Editing a minibinder against a gamma-butyrobetaine hydroxylase-like domain

A lone tryptophan stands out in the strand-rich binding site of this target, a gamma-butyrobetaine hydroxylase-like N-terminal domain-containing protein from Burkholderiaceae. All structures here are computed, so every effect on binding is a prediction rather than a measurement.

Target: MNAPEHVTIHAATERLSLTWRDGQTQWIDNATLRERCPCSTCRRLTHSGKAARIEPHLAIVDMQPMGYGVQIAFSDGHAQGIYPWDYLAGIA

Starting 88-residue minibinder: DPAPSRVAWQQLFPFPGGAELAITFIPLPGARQDVVLRDARGRELLRFERDARRRRTVRAYRELVRRLREAVPRGPEAAARVVREILQ

Edited positions belong to the binder. Each mutant is compared with the parent, the best design so far, and its edits are dropped unless stated otherwise.

1. Binder P4, in a loop, has no stable target contact. Does P to R at position 4 make predicted binding better or worse? Result: Most likely neither. Arginine also finds no lasting partner, which probably explains the tie.

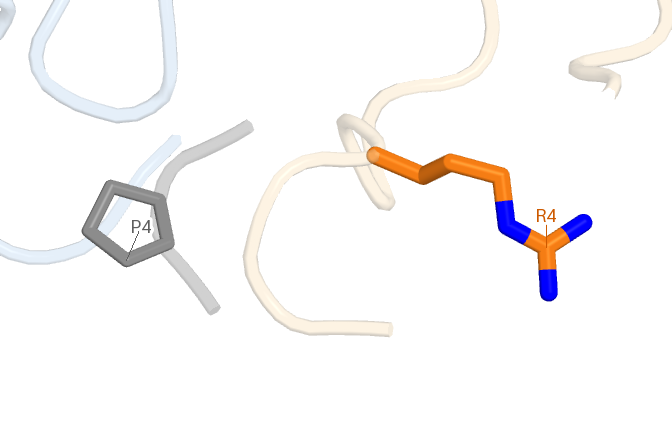
P to R at position 4, with no target residue near enough to draw (close-ups show old side chains gray, new ones orange and target residues blue). In every panel, a dashed line is a polar contact in that particular model; the text follows the consensus of the predictions, so the two can differ.

2. Binder F13, in the first strand, rests against target A11. With F to R at position 13, would binding remain the same? Result: No, it is predicted to increase greatly, and this mutant becomes the parent. Arginine still meets target A11, but the pose shifts: the backbones of binder A52 and R56 gain hydrogen bonds to target Q64 and D62, while some other bonds disappear. The repositioning may matter more than the side chain.

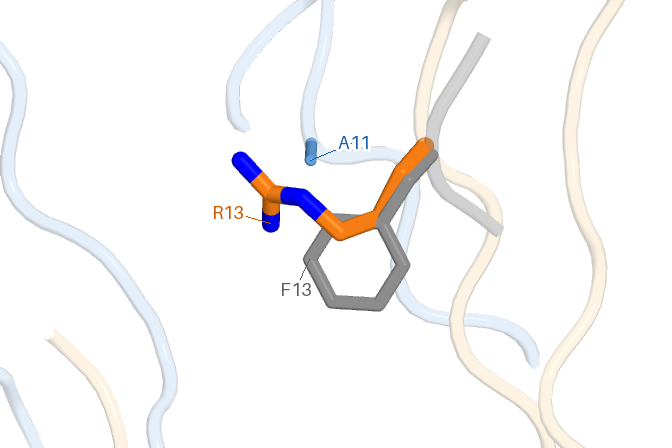
F to R at position 13, beside target A11.

3. Binder A8 grazes target H6 and V7, Q11 contacts target I9 and I60, and R13 meets target A11. Is a mutant with A to P at position 8, Q to H at position 11 and R to F at position 13 stronger or weaker? Result: A stronger binder, by prediction; all three edits carry forward, including the reversal. Proline makes a backbone hydrogen bond with target V7, histidine stays against target I9, and phenylalanine skims target A11. Proline may stiffen the strand's entrance, but no edit is isolated.

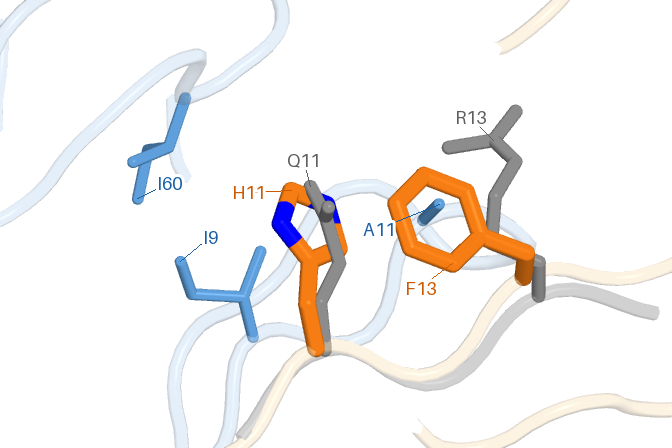
Q to H at position 11 and R to F at position 13, with target I9, A11 and I60.

4. Binder P8 pairs its backbone with target V7. In which direction does P to L at position 8 move binding? Result: Downward: modelled binding deteriorates. Leucine adds contacts with target E5 and H6, but binder A3 and S5 release target residues 65 to 67. Proline's rigidity may help position that end of the binder.

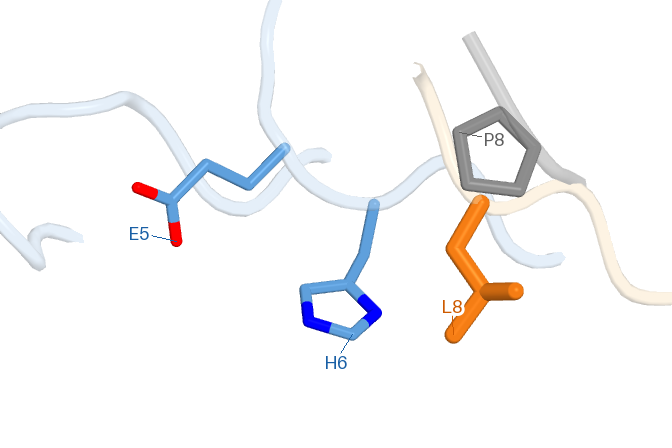
P to L at position 8, with target E5 and H6.

5. Binder W9 lies against target V7, I9, M63 and P65, Q10 bonds with target residues 7 to 9, and H11 touches target I9. Does binding get better or worse with W to T at position 9, Q to M at position 10 and H to W at position 11? Result: Far worse, the prediction says. Threonine reaches only target P65, methionine keeps just the backbone bonds, and the new tryptophan touches target I9 and A11. Uncovering the hydrophobic patch beneath position 9 is a plausible, unproven cause.

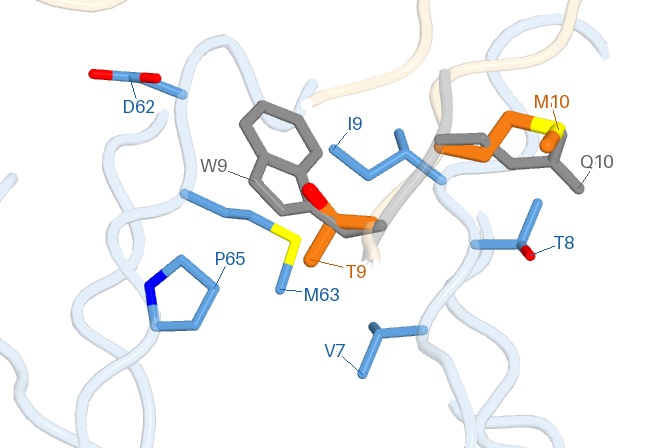
W to T at position 9 and Q to M at position 10, with target V7, T8, I9, M63 and P65.

6. Binder P2 has no lasting partner, A3 bonds with target G67, and H11 touches target I9. Given P to Y at position 2, A to R at position 3 and H to Y at position 11, would binding hold steady? Result: Yes, it is expected to stay about the same. Binder Y11 hydrogen-bonds to the backbone of target V61 and D62, while Y2 and R3 only brush the target. Gains and losses may cancel.

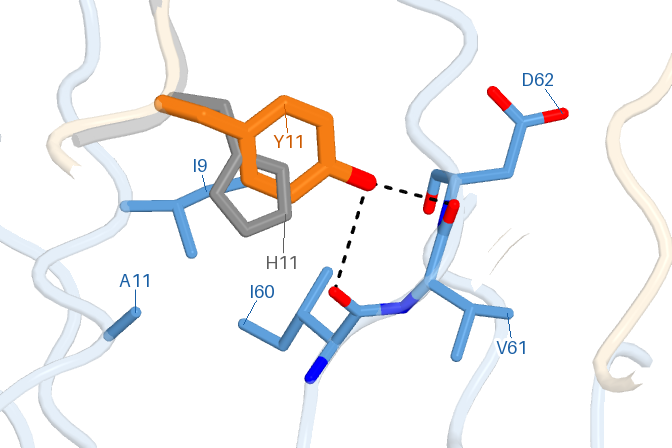
H to Y at position 11, with target I9, V61 and D62.

7. Binder S5 touches target P65 and M66, W9 covers the hydrophobic patch, and R56 contacts target D62. Do S to E at position 5, W to F at position 9 and R to L at position 56 give a stronger or weaker binder? Result: Neither; computed binding is roughly equivalent. Glutamate loses contact, phenylalanine covers target V7, M63 and P65, and leucine preserves the backbone bond to target D62. A smaller aromatic ring apparently suffices.

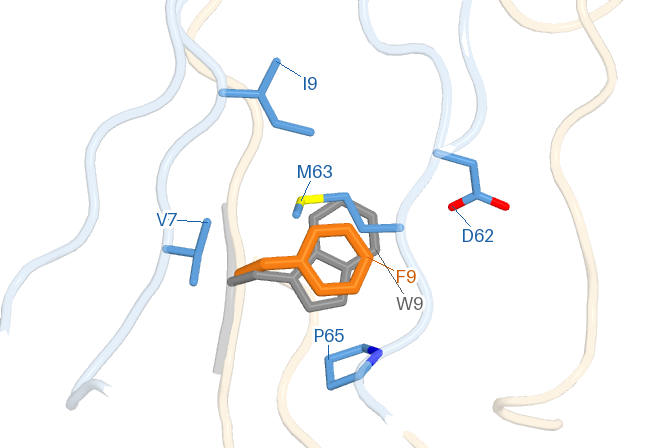
W to F at position 9, with target V7, I9, M63 and P65.

8. Binder P2 lacks steady contact, L12 pairs with target I9 and A11, and R62 bonds to target S75. Which way does binding move with P to G at position 2, L to H at position 12 and R to L at position 62? Result: No clear change is predicted. The bond to target S75 goes, but histidine keeps the strand pairing, presumably because that relies on backbone atoms.

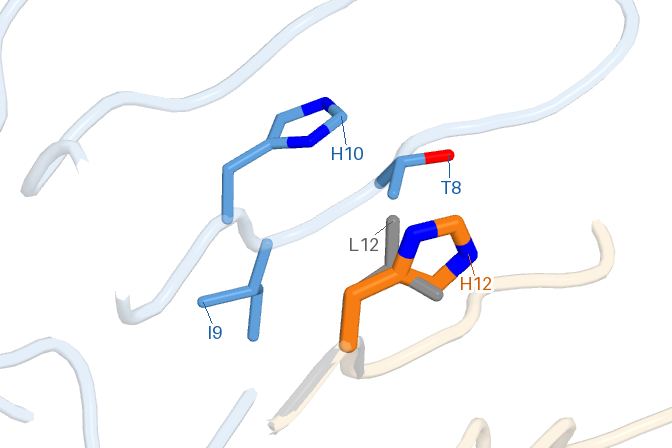
L to H at position 12, with target T8, I9 and H10.

9. Binder S5 touches target P65 and M66, R55 meets target Q64, and Y61 lies on target A59 and V61. Is binding better or worse with S to L at position 5, R to L at position 55 and Y to I at position 61? Result: Much worse, as modelled. Binder L55 gains contacts, but L5 only grazes target G67, and I61 misses target A59. Losing tyrosine's reach or placing a nonpolar group against target D62 could be responsible.

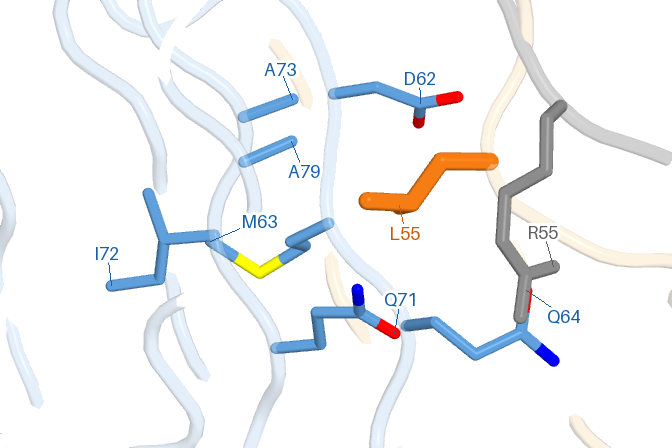
R to L at position 55, with target D62, M63, Q64 and Q71.

10. Binder P14 sits against target A11 and A12. If P to S at position 14 were the only difference, would binding remain the same? Result: Yes, predicted binding is about unchanged. Serine merely skims target A12, suggesting that proline's packing is dispensable.

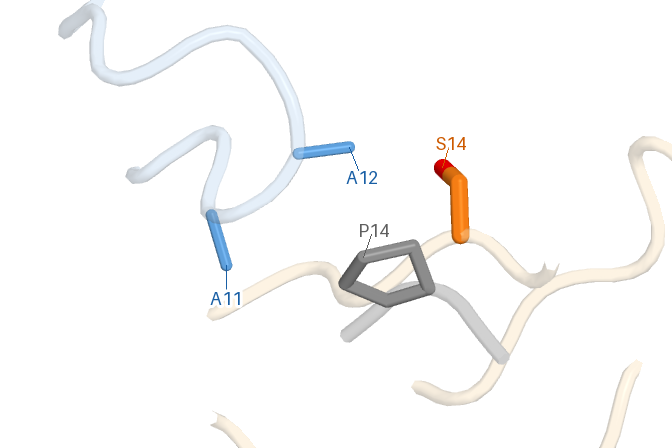
P to S at position 14, with target A11 and A12.

11. Binder Q10, R55 and V58 contact target T8, Q64 and S75, respectively. Is a mutant with Q to T at position 10, R to Y at position 55 and V to Y at position 58 stronger or weaker? Result: Neither; it is expected to bind similarly. Threonine retains the strand pairing and hydrogen-bonds to target H6. Binder Y58 additionally reaches target V61, perhaps offsetting the loss of target Q64 by Y55.

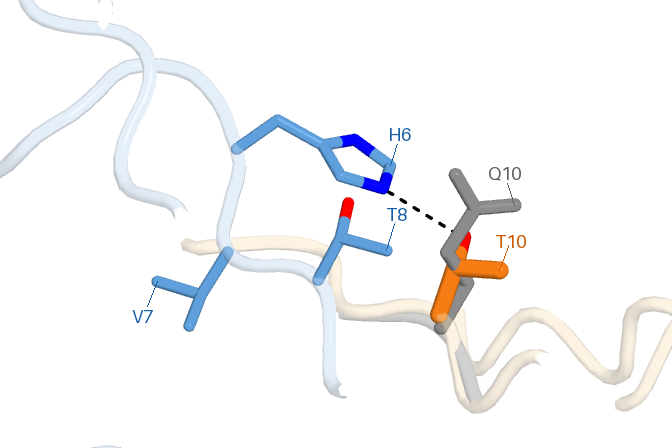
Q to T at position 10, with target H6, V7 and T8.

12. Binder S5 rests on target P65 and M66. Which way does S to L at position 5 alone shift binding? Result: Neither way appreciably, by prediction. Leucine settles against target G67 instead. Mutant 9's decline therefore probably involves its edits at position 55 or 61.

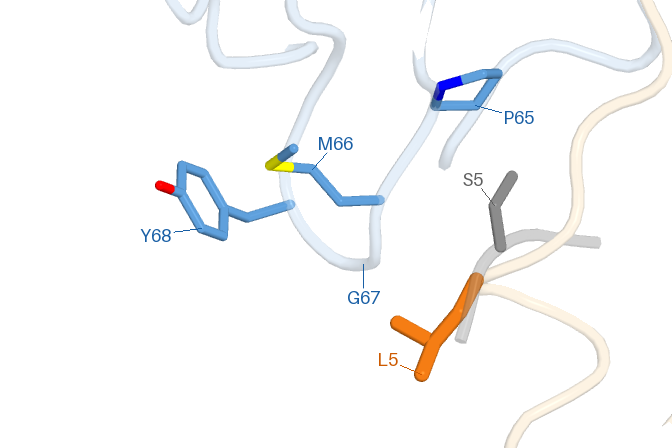
S to L at position 5, with target P65, M66 and G67.

13. Binder P8, Q10 and H11 run along target residues 7 to 9. Do P to V at position 8, Q to L at position 10 and H to M at position 11 improve or worsen predicted binding? Result: Most likely neither. Backbone pairing survives, methionine touches target I9 and V61, and binder R55 and R56 form salt bridges with target D62. These gains may compensate for removing proline.

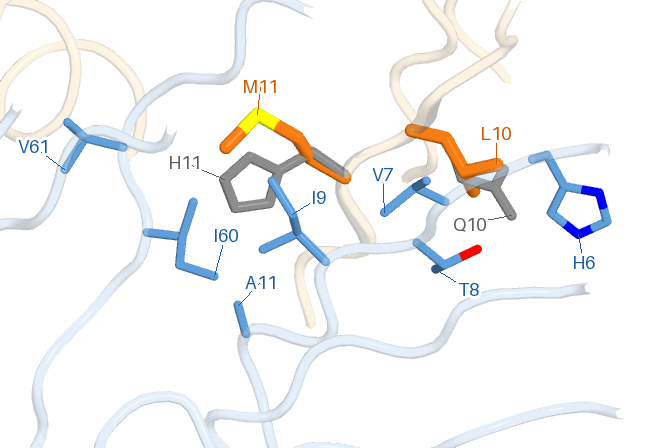
Q to L at position 10 and H to M at position 11, with target T8, I9 and V61.

14. Binder S5 meets target P65 and M66, while Q10 and R62 hydrogen-bond to target T8 and S75. Would binding stay level with S to V at position 5, Q to R at position 10 and R to K at position 62? Result: No, a large decrease is computed. Valine makes only glancing contacts, arginine preserves glutamine's bonds, and lysine moves to target D62. The contacts do not explain so large a drop.

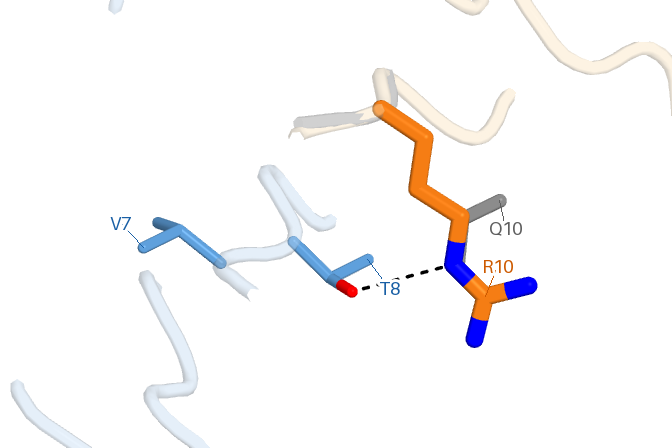
Q to R at position 10, with target V7 and T8.

15. Binder W9 covers the hydrophobic patch, H11 touches target I9, and P14 meets target A11 and A12. Do W to H at position 9, H to M at position 11 and P to M at position 14 strengthen or weaken binding? Result: Neither; modelled binding is comparable. Binder M11 keeps target I9, and M14 brushes target A12. Histidine covers target V7, M63 and P65, again suggesting that a flat ring is enough.

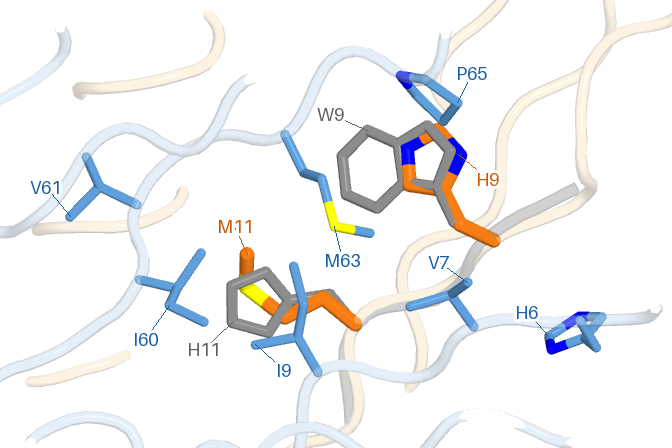
W to H at position 9 and H to M at position 11, with target V7, I9, M63 and P65.

16. Binder P14 touches target A11 and A12, R56 contacts target D62, and V65 has no stable target partner. Where does binding go with P to R at position 14, R to M at position 56 and V to L at position 65? Result: Upward: predicted binding improves, and all three edits are kept. Arginine grazes target A12, methionine retains target D62, and leucine finds no target partner. Binder H11 gains a hydrogen bond to the backbone of target I60, and F13 settles on target A11. The strand may seat better, though no single edit can be credited.

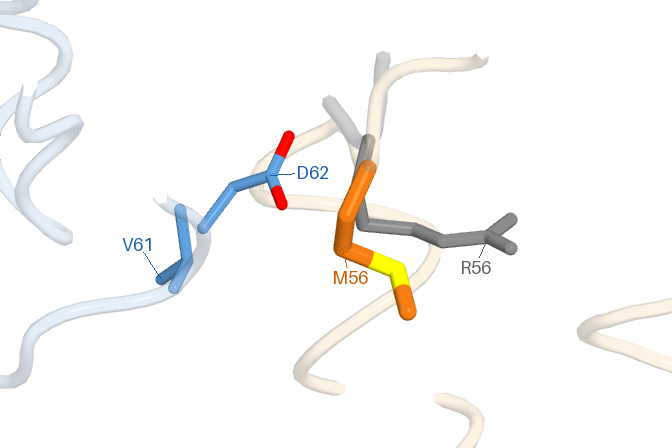
R to M at position 56, with target V61 and D62.

The best design overall is mutant 16, predicted to bind far better than the start, from which it differs by binder P8, H11, R14, M56 and L65: DPAPSRVPWQHLFRFPGGAELAITFIPLPGARQDVVLRDARGRELLRFERDARRRMTVRAYRELLRRLREAVPRGPEAAARVVREILQ

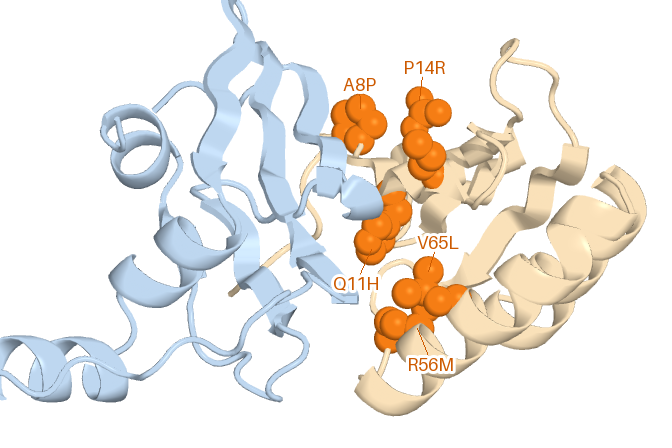
The final complex, with the target pale blue, the binder pale orange and side chains that differ from the start as orange spheres.

The predictions favor a binder whose positions 8, 10 and 12 pair through their backbones with target V7, I9 and A11. They prefer proline to leucine at position 8, and suggest an aromatic ring at position 9 to cover target V7, M63 and P65. Histidine, tyrosine or methionine at position 11 can lie against target I9. A second set of contacts joins binder positions 52, 55 and 56 to target Q64 and D62, with no positive charge needed at 56, and lays binder Y61 over target A59 and V61.

The predictions caution against threonine at position 9, methionine or arginine at 10, tryptophan at 11, leucine at 55 and isoleucine at 61, as well as valine at 5 and lysine at 62. Each appears only in a combination that fares badly, so individual blame remains uncertain.